The target is a four helix bundle protein from Bacteria.

Target sequence: MKGDDIAERLLDFSARIVKLANALPKSTVGMHVCGQIVRSGTSAGANYEEARGAESKSDFVHKLAISLKELRETRYWLKVISRTELIAPARMRRITQEADELCRIVSKSISTVRQRKPNAEKRR

Starting binder, a nanobody: QVQLVESGGGLVQAGDSLRLSCAASGRISSNSAAGWFRQALGKEREFVAVIFGTANRAYYTDSVKGRFTISRDNAKNTVYLQMNSLKPEDTAVYYCAREGGNAAFYDPFPSDYAYWGQGTQVTVSS

The predicted pose of the binder on its target:
Amino acid sequence: MKGDDIAERLLDFSARIVKLANALPKSTVGMHVCGQIVRSGTSAGANYEEARGAESKSDFVHKLAISLKELRETRYWLKVISRTELIAPARMRRITQEADELCRIVSKSISTVRQRKPNAEKRR
Amino acid sequence: QVQLVESGGGLVQAGDSLRLSCAASGRISSNSAAGWFRQALGKEREFVAVIFGTANRAYYTDSVKGRFTISRDNAKNTVYLQMNSLKPEDTAVYYCAREGGNAAFYDPFPSDYAYWGQGTQVTVSS
């Protein structure tokens, strides 16, 4: 059930990102970061769900790569929030760690799939 | 009106185990963050454990990691704290808490929680 656990974890992460974005200052800078991190932070989980419905290994890897790209962007914005103290850095520690862990999980999933033996059908 | 009722506290010996329960009544989301805090005599209330989200992510203060386990039963709207290998330093009043509006933060402070129980005493003798 590892894929189901990851999908739920990404859903929880998306919910936390939305709530975190609501805690950003209503300044021009705060609203800009809010828009960026909500888009990337919720897209990561959405693309992971798309990957779970993939019809080929190639499609699966492609969709996971998009999810990973969105996670890496989300991690970047979390670091920006912390570095600029738009939210107190002490409150940013574990959500940034979660973003890091999710990046590693999805990256490992891609590597694992790419190391599988080629489909025998393609040799015919 | 939301009420939280803790149970399971008591006097035990070092090395013993206890299981705390916290039953919620009233309107509270079963998916909201649920946590345990403790307050030793003469000290500030400190975070012990939190369980959050549909994936049941759990976080612990360093001093209880590996010894305490938080869990929940959403059907019973109840949160548990299994406390193993208890030490005299664990002696405190233990409070159950449920979040109100600050679910965004995994590093919970007491101010993040809107609903609190009355507390249950845990005393660990050496």

Every structure and every binding outcome described here is computed, not measured at the bench. Residues are numbered sequentially along each chain.

**R57V with D112W**

This variant carries two replacements. R57V, in CDR2, exchanges a long, positively charged side chain for a short greasy one, and D112W, in CDR3, exchanges a small acid for the largest aromatic. The starting design has no reliably modelled placement on the target, so neither R57 nor D112 can be assigned a contact. A note on this variant: with both replacements in place, the binder plausibly binds the target worse than the starting design, which remains the current lead. V57 and W112 have no dependable contacts either, so the structures do not explain the result, and the two effects cannot be separated.

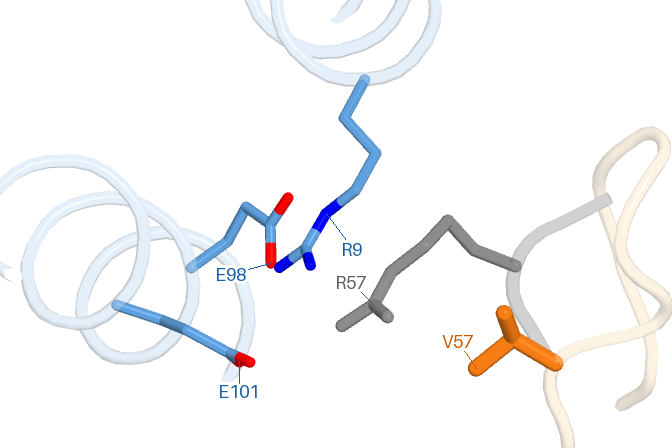
Close-up of R57V, with the old side chain in gray, the new one in orange and target residues R9, E98 and E101 in blue. These views use one predicted model apiece and draw its polar contacts as dashes; the text counts only contacts that most of the models share.

**D107N**

The replacement D107N, in CDR3, keeps the size of the side chain almost unchanged but removes its negative charge. As before, the lead offers no trustworthy contact for D107. So, for D107N versus the current lead, the prediction is that the variant binds more weakly, and D107 stays. N107 also lacks a settled position against the target. The loss of charge is the obvious chemical difference, but no modelled contact shows why it should matter.

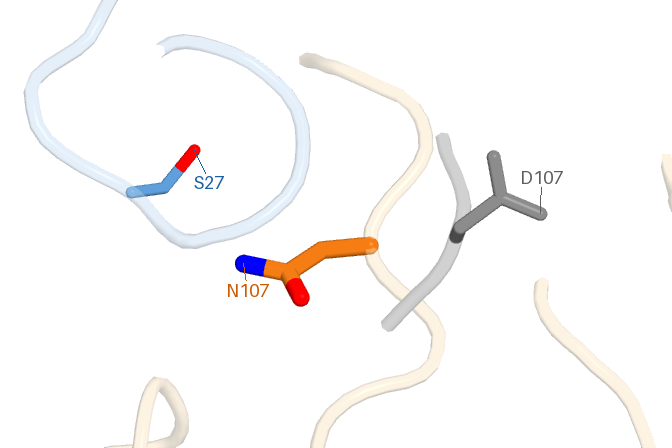
Close-up of D107N, with the old binder laid onto the new pose and target residue S27 drawn.

**N31S**

N31S, in CDR1, trades one small polar side chain for a slightly smaller one. N31 has no contact that can be relied on in the lead. The complex formed by the target and the binder bearing N31S is likely tighter than with the current lead, so S31 is carried forward. S31 now makes a slight contact with the target's R16. That touch is too small to account for the predicted gain, whose cause remains open.

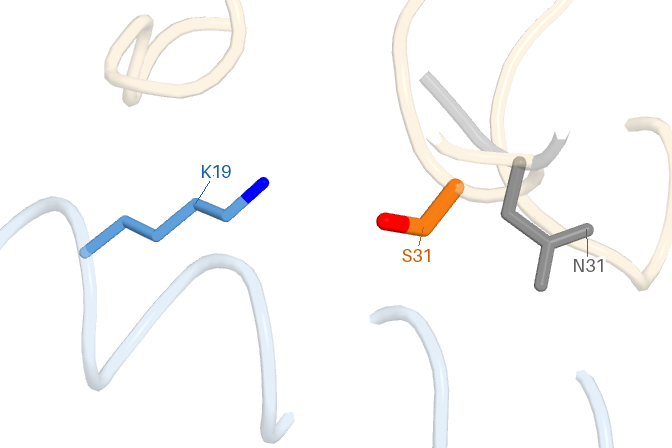
Close-up of N31S, with target residue K19 drawn.

**P108E**

P108E, in CDR3, puts a flexible, negatively charged side chain where a rigid, uncharged one stood. In the lead, P108 only grazes the target's R94. If we introduce P108E, what we expect to see is tighter binding, and E108 joins S31 in the new lead. E108 forms salt bridges with the target's R93 and R94, and the binder's Y59 gains a hydrogen bond to R16. The likely reason is charge: an acid suits a patch with two neighboring arginines.

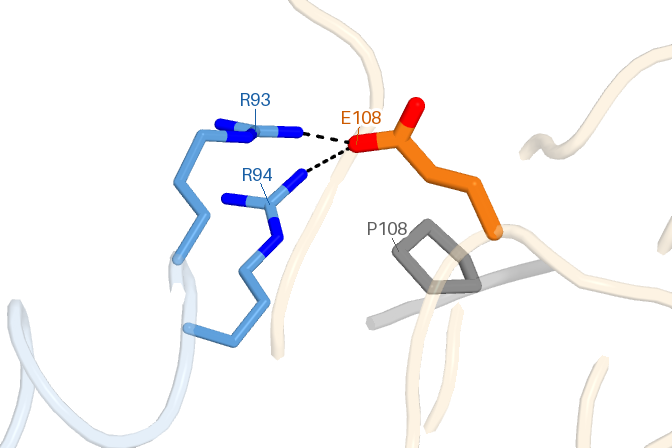
Close-up of P108E, with target residues R93 and R94 drawn.

**F52N**

F52N, in CDR2, replaces a large aromatic ring with a short polar side chain. F52 packs against the target's R16 in the lead. The binder with F52N is predicted to underperform the current lead, and F52 is kept. N52 does pick up a hydrogen bond to D12, but the packing on R16 is gone. Nearby, T54 loses its hydrogen bond to E8 and its backbone hydrogen bond to D12, and A55 no longer packs on R9. One new polar contact probably does not repay the lost aromatic surface and the disturbed loop.

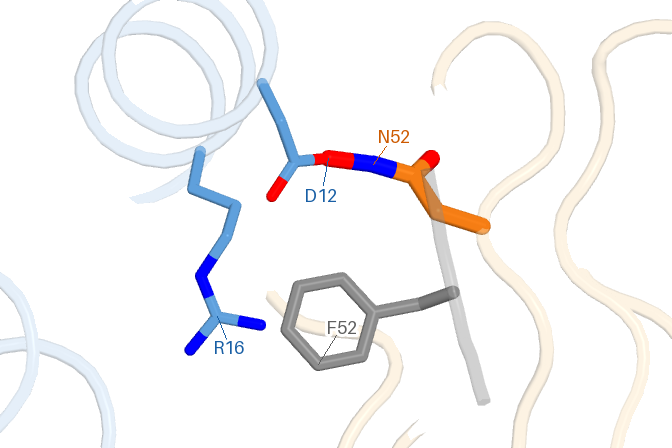
Close-up of F52N, with target residues D12 and R16 drawn.

**F109W**

F109W, in CDR3, exchanges one aromatic side chain for a larger one. F109 packs on the target's A90 and R91. A quick pass on F109W: it seems neutral for predicted binding, and the lead continues with F109. W109 packs on the same two residues. Both side chains are broad and aromatic, which probably explains why the change matters so little.

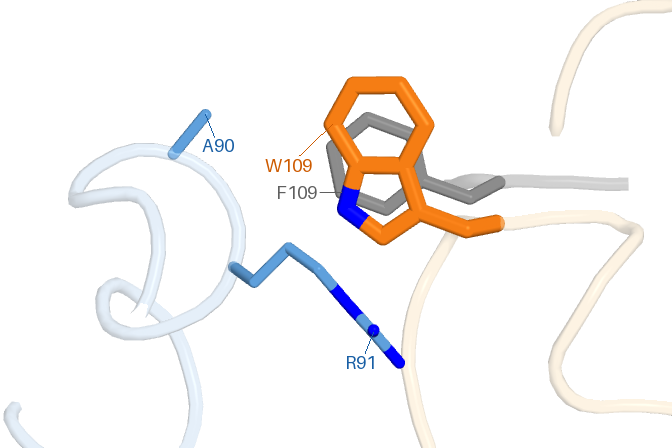
Close-up of F109W, with target residues A90 and R91 drawn.

**Y59N**

Y59N, in CDR2, shortens the side chain and removes its aromatic ring. In the lead, Y59 hydrogen-bonds to the target's R16 and packs on R94. With Y59N in place, the binder plausibly binds the target worse, so Y59 stays. N59 still packs on R94, but the hydrogen bond to R16 is lost. Asparagine is polar too, so the likely shortfall is its size: it is too short to serve both arginines.

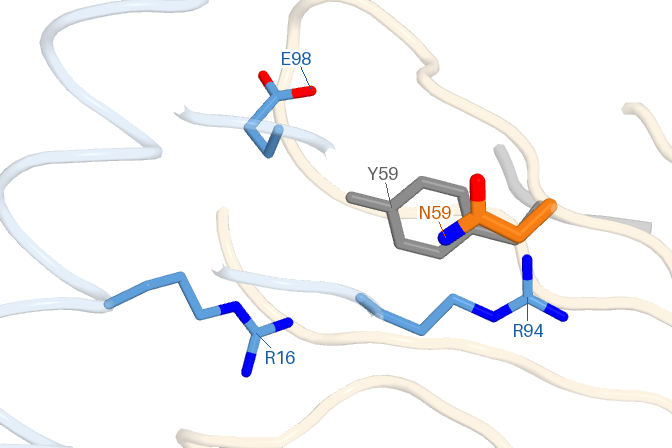
Close-up of Y59N, with target residues R16, R94 and E98 drawn.

**E108Y**

E108Y, in CDR3, replaces the acid at position 108 with a large, uncharged aromatic. E108 holds salt bridges to the target's R93 and R94. So, for E108Y versus the current lead, the variant is predicted to bind far more weakly, and E108 is retained. Y108 has no reliable placement, so no new contacts can be read from the model. The loss of negative charge opposite two arginines is the likeliest cause.

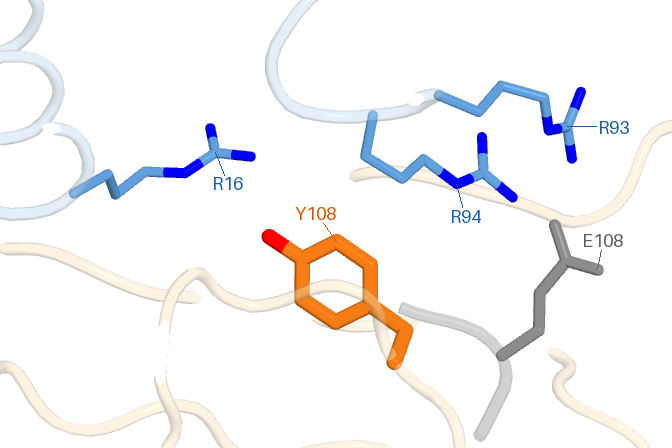
Close-up of E108Y, with target residues R16, R93 and R94 drawn.

**Y106A with D107L**

Two neighboring CDR3 residues change together. Y106A cuts a large aromatic down to a methyl group, and D107L turns an acid into a greasy side chain. In the lead, Y106 packs on the target's R16 and D107 on R94. The complex formed by the target and the binder bearing both replacements is likely much tighter than with the current lead, and A106 and L107 are carried forward with S31 and E108.

A106 now packs on R91, while L107 makes only a slight contact with R16. Elsewhere, Y59 packs on R16, the backbone of N102 hydrogen-bonds to N22, and A103 packs on N22. Removing the bulk of Y106 may let the loop settle differently, but the credit cannot be divided between the two replacements.

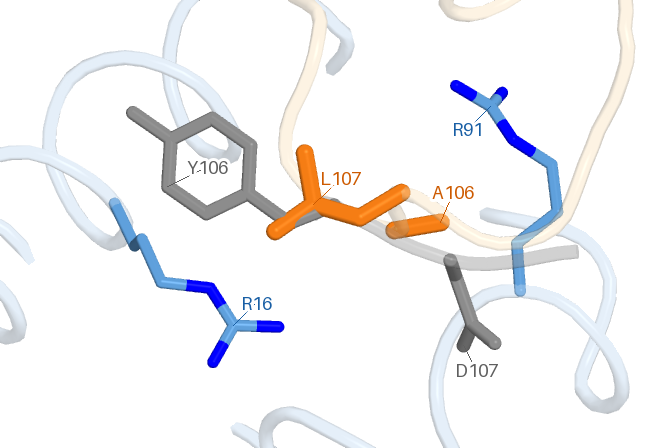
Close-up of Y106A and D107L, with the old binder laid onto the new pose and target residues R16 and R91 drawn.

**A104S with F105H**

This variant pairs two CDR3 replacements: A104S adds a small hydroxyl, and F105H swaps a greasy ring for a smaller, more polar one. A104 touches the target's K19 only slightly. F105 is far more engaged, packing on K19, L20, A23, I87, R91, M92 and I95 while its backbone hydrogen-bonds to R16. If we introduce A104S and F105H together, what we expect to see is looser binding, so both old residues remain.

S104 hydrogen-bonds to R91, and the side chain of H105 hydrogen-bonds to the backbone of R91. H105 keeps its backbone bond to R16 but packs only on K19, L20 and I87. N102 loses its bond to N22, and A103 shifts from N22 and A23 to K19. The weaker filling of a largely greasy pocket is a plausible cause, though the pair is not separated.

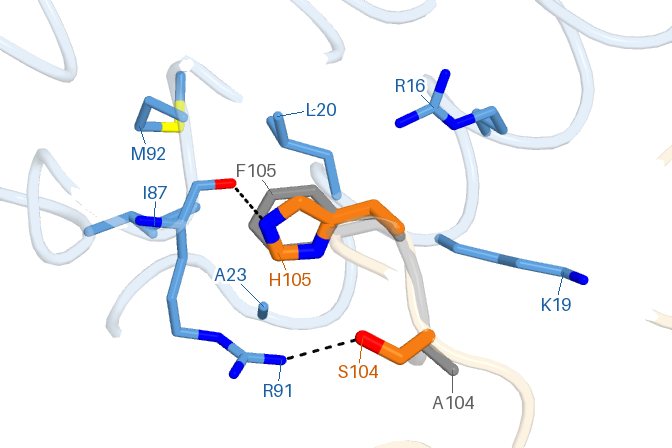
Close-up of F105H and A104S, with target residues R16, K19, L20, A23, I87, R91 and M92 drawn.

**F105L**

F105L, alone this time, replaces the phenylalanine ring with a smaller, branched greasy side chain. The old residue has the same broad packing and backbone bond to R16 as in the preceding comparison. The binder with F105L is predicted to underperform the current lead by a wide margin, and F105 stays. L105 keeps the backbone bond but packs only on L20. Y59 loses its packing on R16, and the contacts of N102 and A103 with N22 disappear. Leucine is greasy as well, so the missing size and ring are the likelier fault.

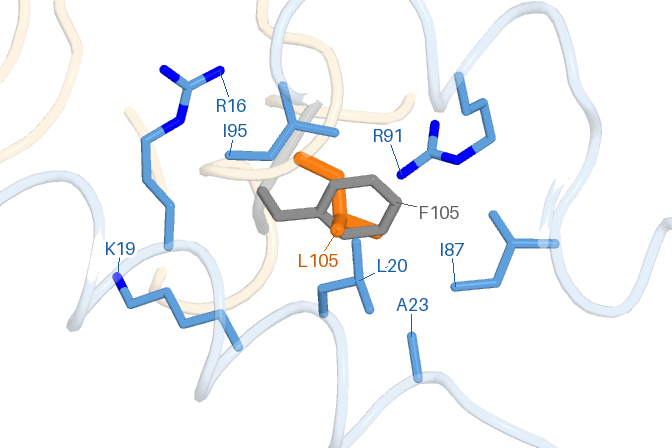
Close-up of F105L, with target residues R16, K19, L20, A23, I87, R91 and I95 drawn.

**T54H with A104Q**

T54H, in CDR2, enlarges a small hydroxyl-bearing side chain into a ring, and A104Q, in CDR3, adds a long polar side chain. T54 hydrogen-bonds to the target's E8 and D12, with a further backbone bond to D12; A104 only brushes K19. A quick pass on the pair: it seems to hurt predicted binding, so T54 and A104 stay. H54 packs on E8 and keeps the backbone bond, but its side chain forms neither of the old hydrogen bonds. Q104 lightly touches R91. The salt bridge from the binder's E99 to K19 is lost, as are the contacts of N102 and A103 with N22. Added bulk may disturb the fit, but its source is unresolved.

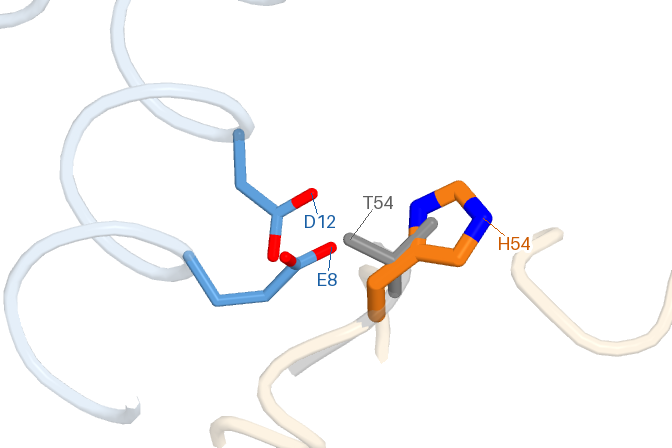
Close-up of T54H, with target residues E8 and D12 drawn.

**A103Q with F109R**

Both replacements lie in CDR3. A103Q lengthens a small side chain and makes it polar; F109R exchanges an aromatic ring for a positive charge. A103 packs on the target's N22 and A23, and F109 on A90 and R91. With both in place, the binder plausibly binds the target worse, and the lead is unchanged. Q103 keeps its packing and adds two hydrogen bonds, one from its side chain to the backbone of N22 and one from its own backbone to R91. R109 still packs on R91 but loses A90, and sets like charge beside R91. That repulsion is the likelier problem, although the pair does not prove it.

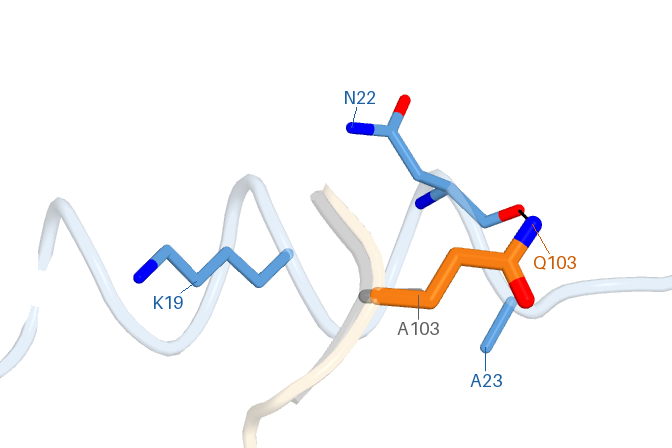
Close-up of A103Q, with target residues K19, N22 and A23 drawn.

**E108Y in the updated lead**

The replacement E108Y returns, now in a CDR3 that carries A106 and L107. E108 bridges to the target's R93 and R94 and also packs on R94. So, for E108Y versus the current lead, the variant is again predicted to bind far more weakly, and E108 stays. Y108 still packs on R94, but both salt bridges are gone. A55 loses its packing on E8, and Y59 loses both its hydrogen bond to R16 and its packing there. Aromatic packing apparently cannot stand in for the negative charge.

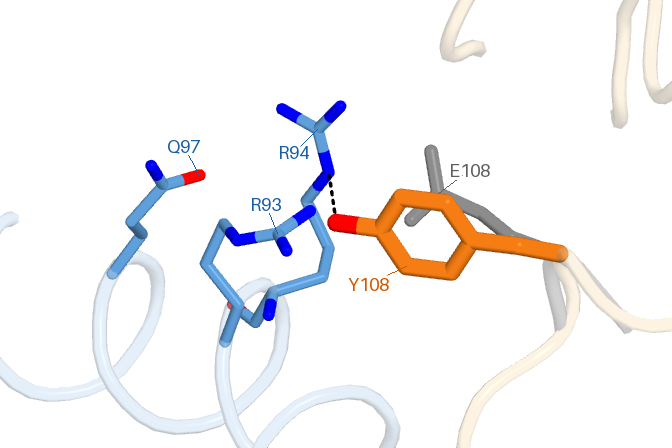
Close-up of E108Y in the updated lead, with target residues R93, R94 and Q97 drawn.

**A103L with F105Y**

A103L enlarges a small CDR3 side chain, and F105Y adds a hydroxyl to the neighboring ring. A103 packs on the target's N22 and A23; F105 has its broad greasy packing and its backbone bond to R16. The complex formed by the target and the binder bearing both is likely looser than with the current lead, which keeps A103 and F105. L103 moves to D12 and R16. Y105 keeps its backbone bond and much of its packing and gains a hydrogen bond to R91, but loses M92 and I95. The E99 bridge to K19 and the N102 bond to N22 also vanish. The bulkier L103 may displace the loop, though F105Y could contribute.

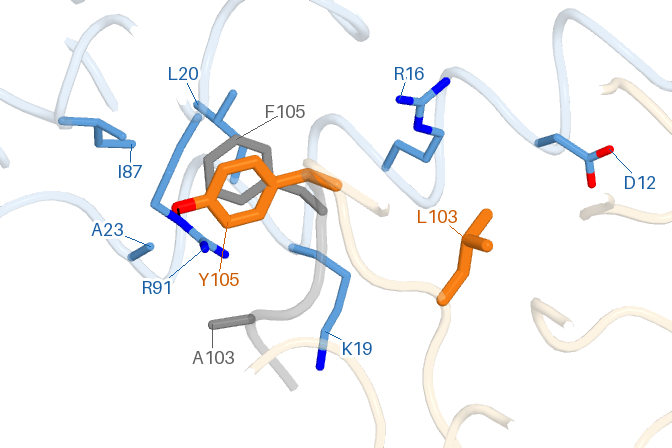
Close-up of F105Y and A103L, with target residues D12, R16, K19, L20, A23, I87 and R91 drawn.

**E108P**

E108P restores the proline of the starting design within the present lead. E108 contributes its salt bridges to the target's R93 and R94 and its packing on R94. If we introduce E108P, what we expect to see is much looser binding, so E108 remains. P108 has no dependable placement on the target. Proline carries no charge to offer the two arginines, which is the simplest explanation.

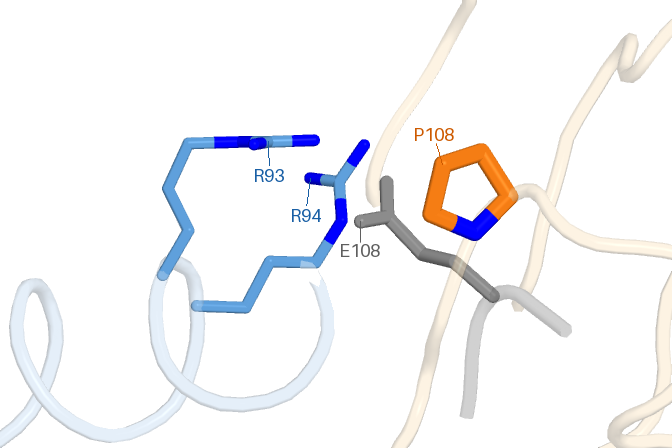
Close-up of E108P, with target residues R93 and R94 drawn.

**G53T with D112W**

G53T, in CDR2, adds a branched side chain where there was none, and D112W brings the large aromatic back to CDR3. G53 and D112 make only slight contacts, with the target's D12 and R91 respectively. The binder with both replacements is predicted to underperform the current lead by a wide margin, and neither is adopted. T53 and W112 have no reliable contacts. Both add bulk, but the contacts do not show which one does the damage.

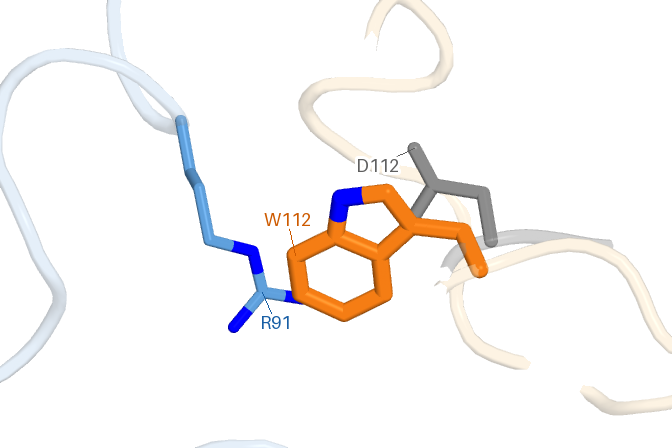
Close-up of D112W, with the variant laid onto the earlier design's pose and target residue R91 drawn.

**The overall best design**

The best design carries N31S, Y106A, D107L and P108E, and is predicted to bind far better than the starting design.

Final binder: QVQLVESGGGLVQAGDSLRLSCAASGRISSSSAAGWFRQALGKEREFVAVIFGTANRAYYTDSVKGRFTISRDNAKNTVYLQMNSLKPEDTAVYYCAREGGNAAFALEFPSDYAYWGQGTQVTVSS

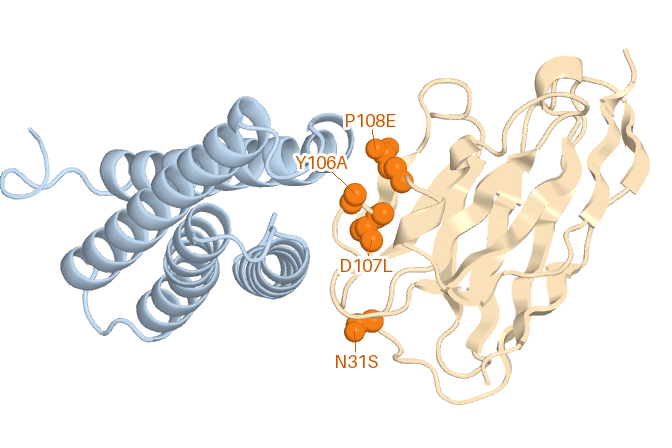
The whole final complex, with the target in pale blue, the binder in pale orange and the side chains that differ from the start as orange spheres.

**What this target wants from a binder**

The predictions favor a CDR3 that combines a greasy aromatic anchor with a negative charge. Position 105 is the anchor. Phenylalanine fills the pocket around the target's L20, A23, I87, M92 and I95; leucine alone is far worse, and histidine and tyrosine fare worse in pairs. Position 108 needs an acid facing R93 and R94: glutamate improves on proline, and both tyrosine and proline are far worse in its place. Position 109 accepts phenylalanine or tryptophan beside A90 and R91, while arginine is doubtful, having been tried only alongside A103Q.

In CDR2, the predictions favor aromatics at 52 and 59, where F52 and Y59 meet R16 and asparagine does worse at either position. T54, small and able to hydrogen-bond, suits E8 and D12. R57 pairs with E98 in the final model, despite lying close to R9, but its value was tested only together with D112W.

Small residues appear to suit 103 and 104, though every larger choice there came with a second replacement. A106 and L107 work well together, with their separate shares unknown. S31 is favored for reasons the contacts do not reveal. What to avoid, on these predictions, is losing the acid at 108 or shrinking the ring at 105; adding positive charge near the target's arginines, or bulk at 53 and 112, also looks unwise, but with less certainty.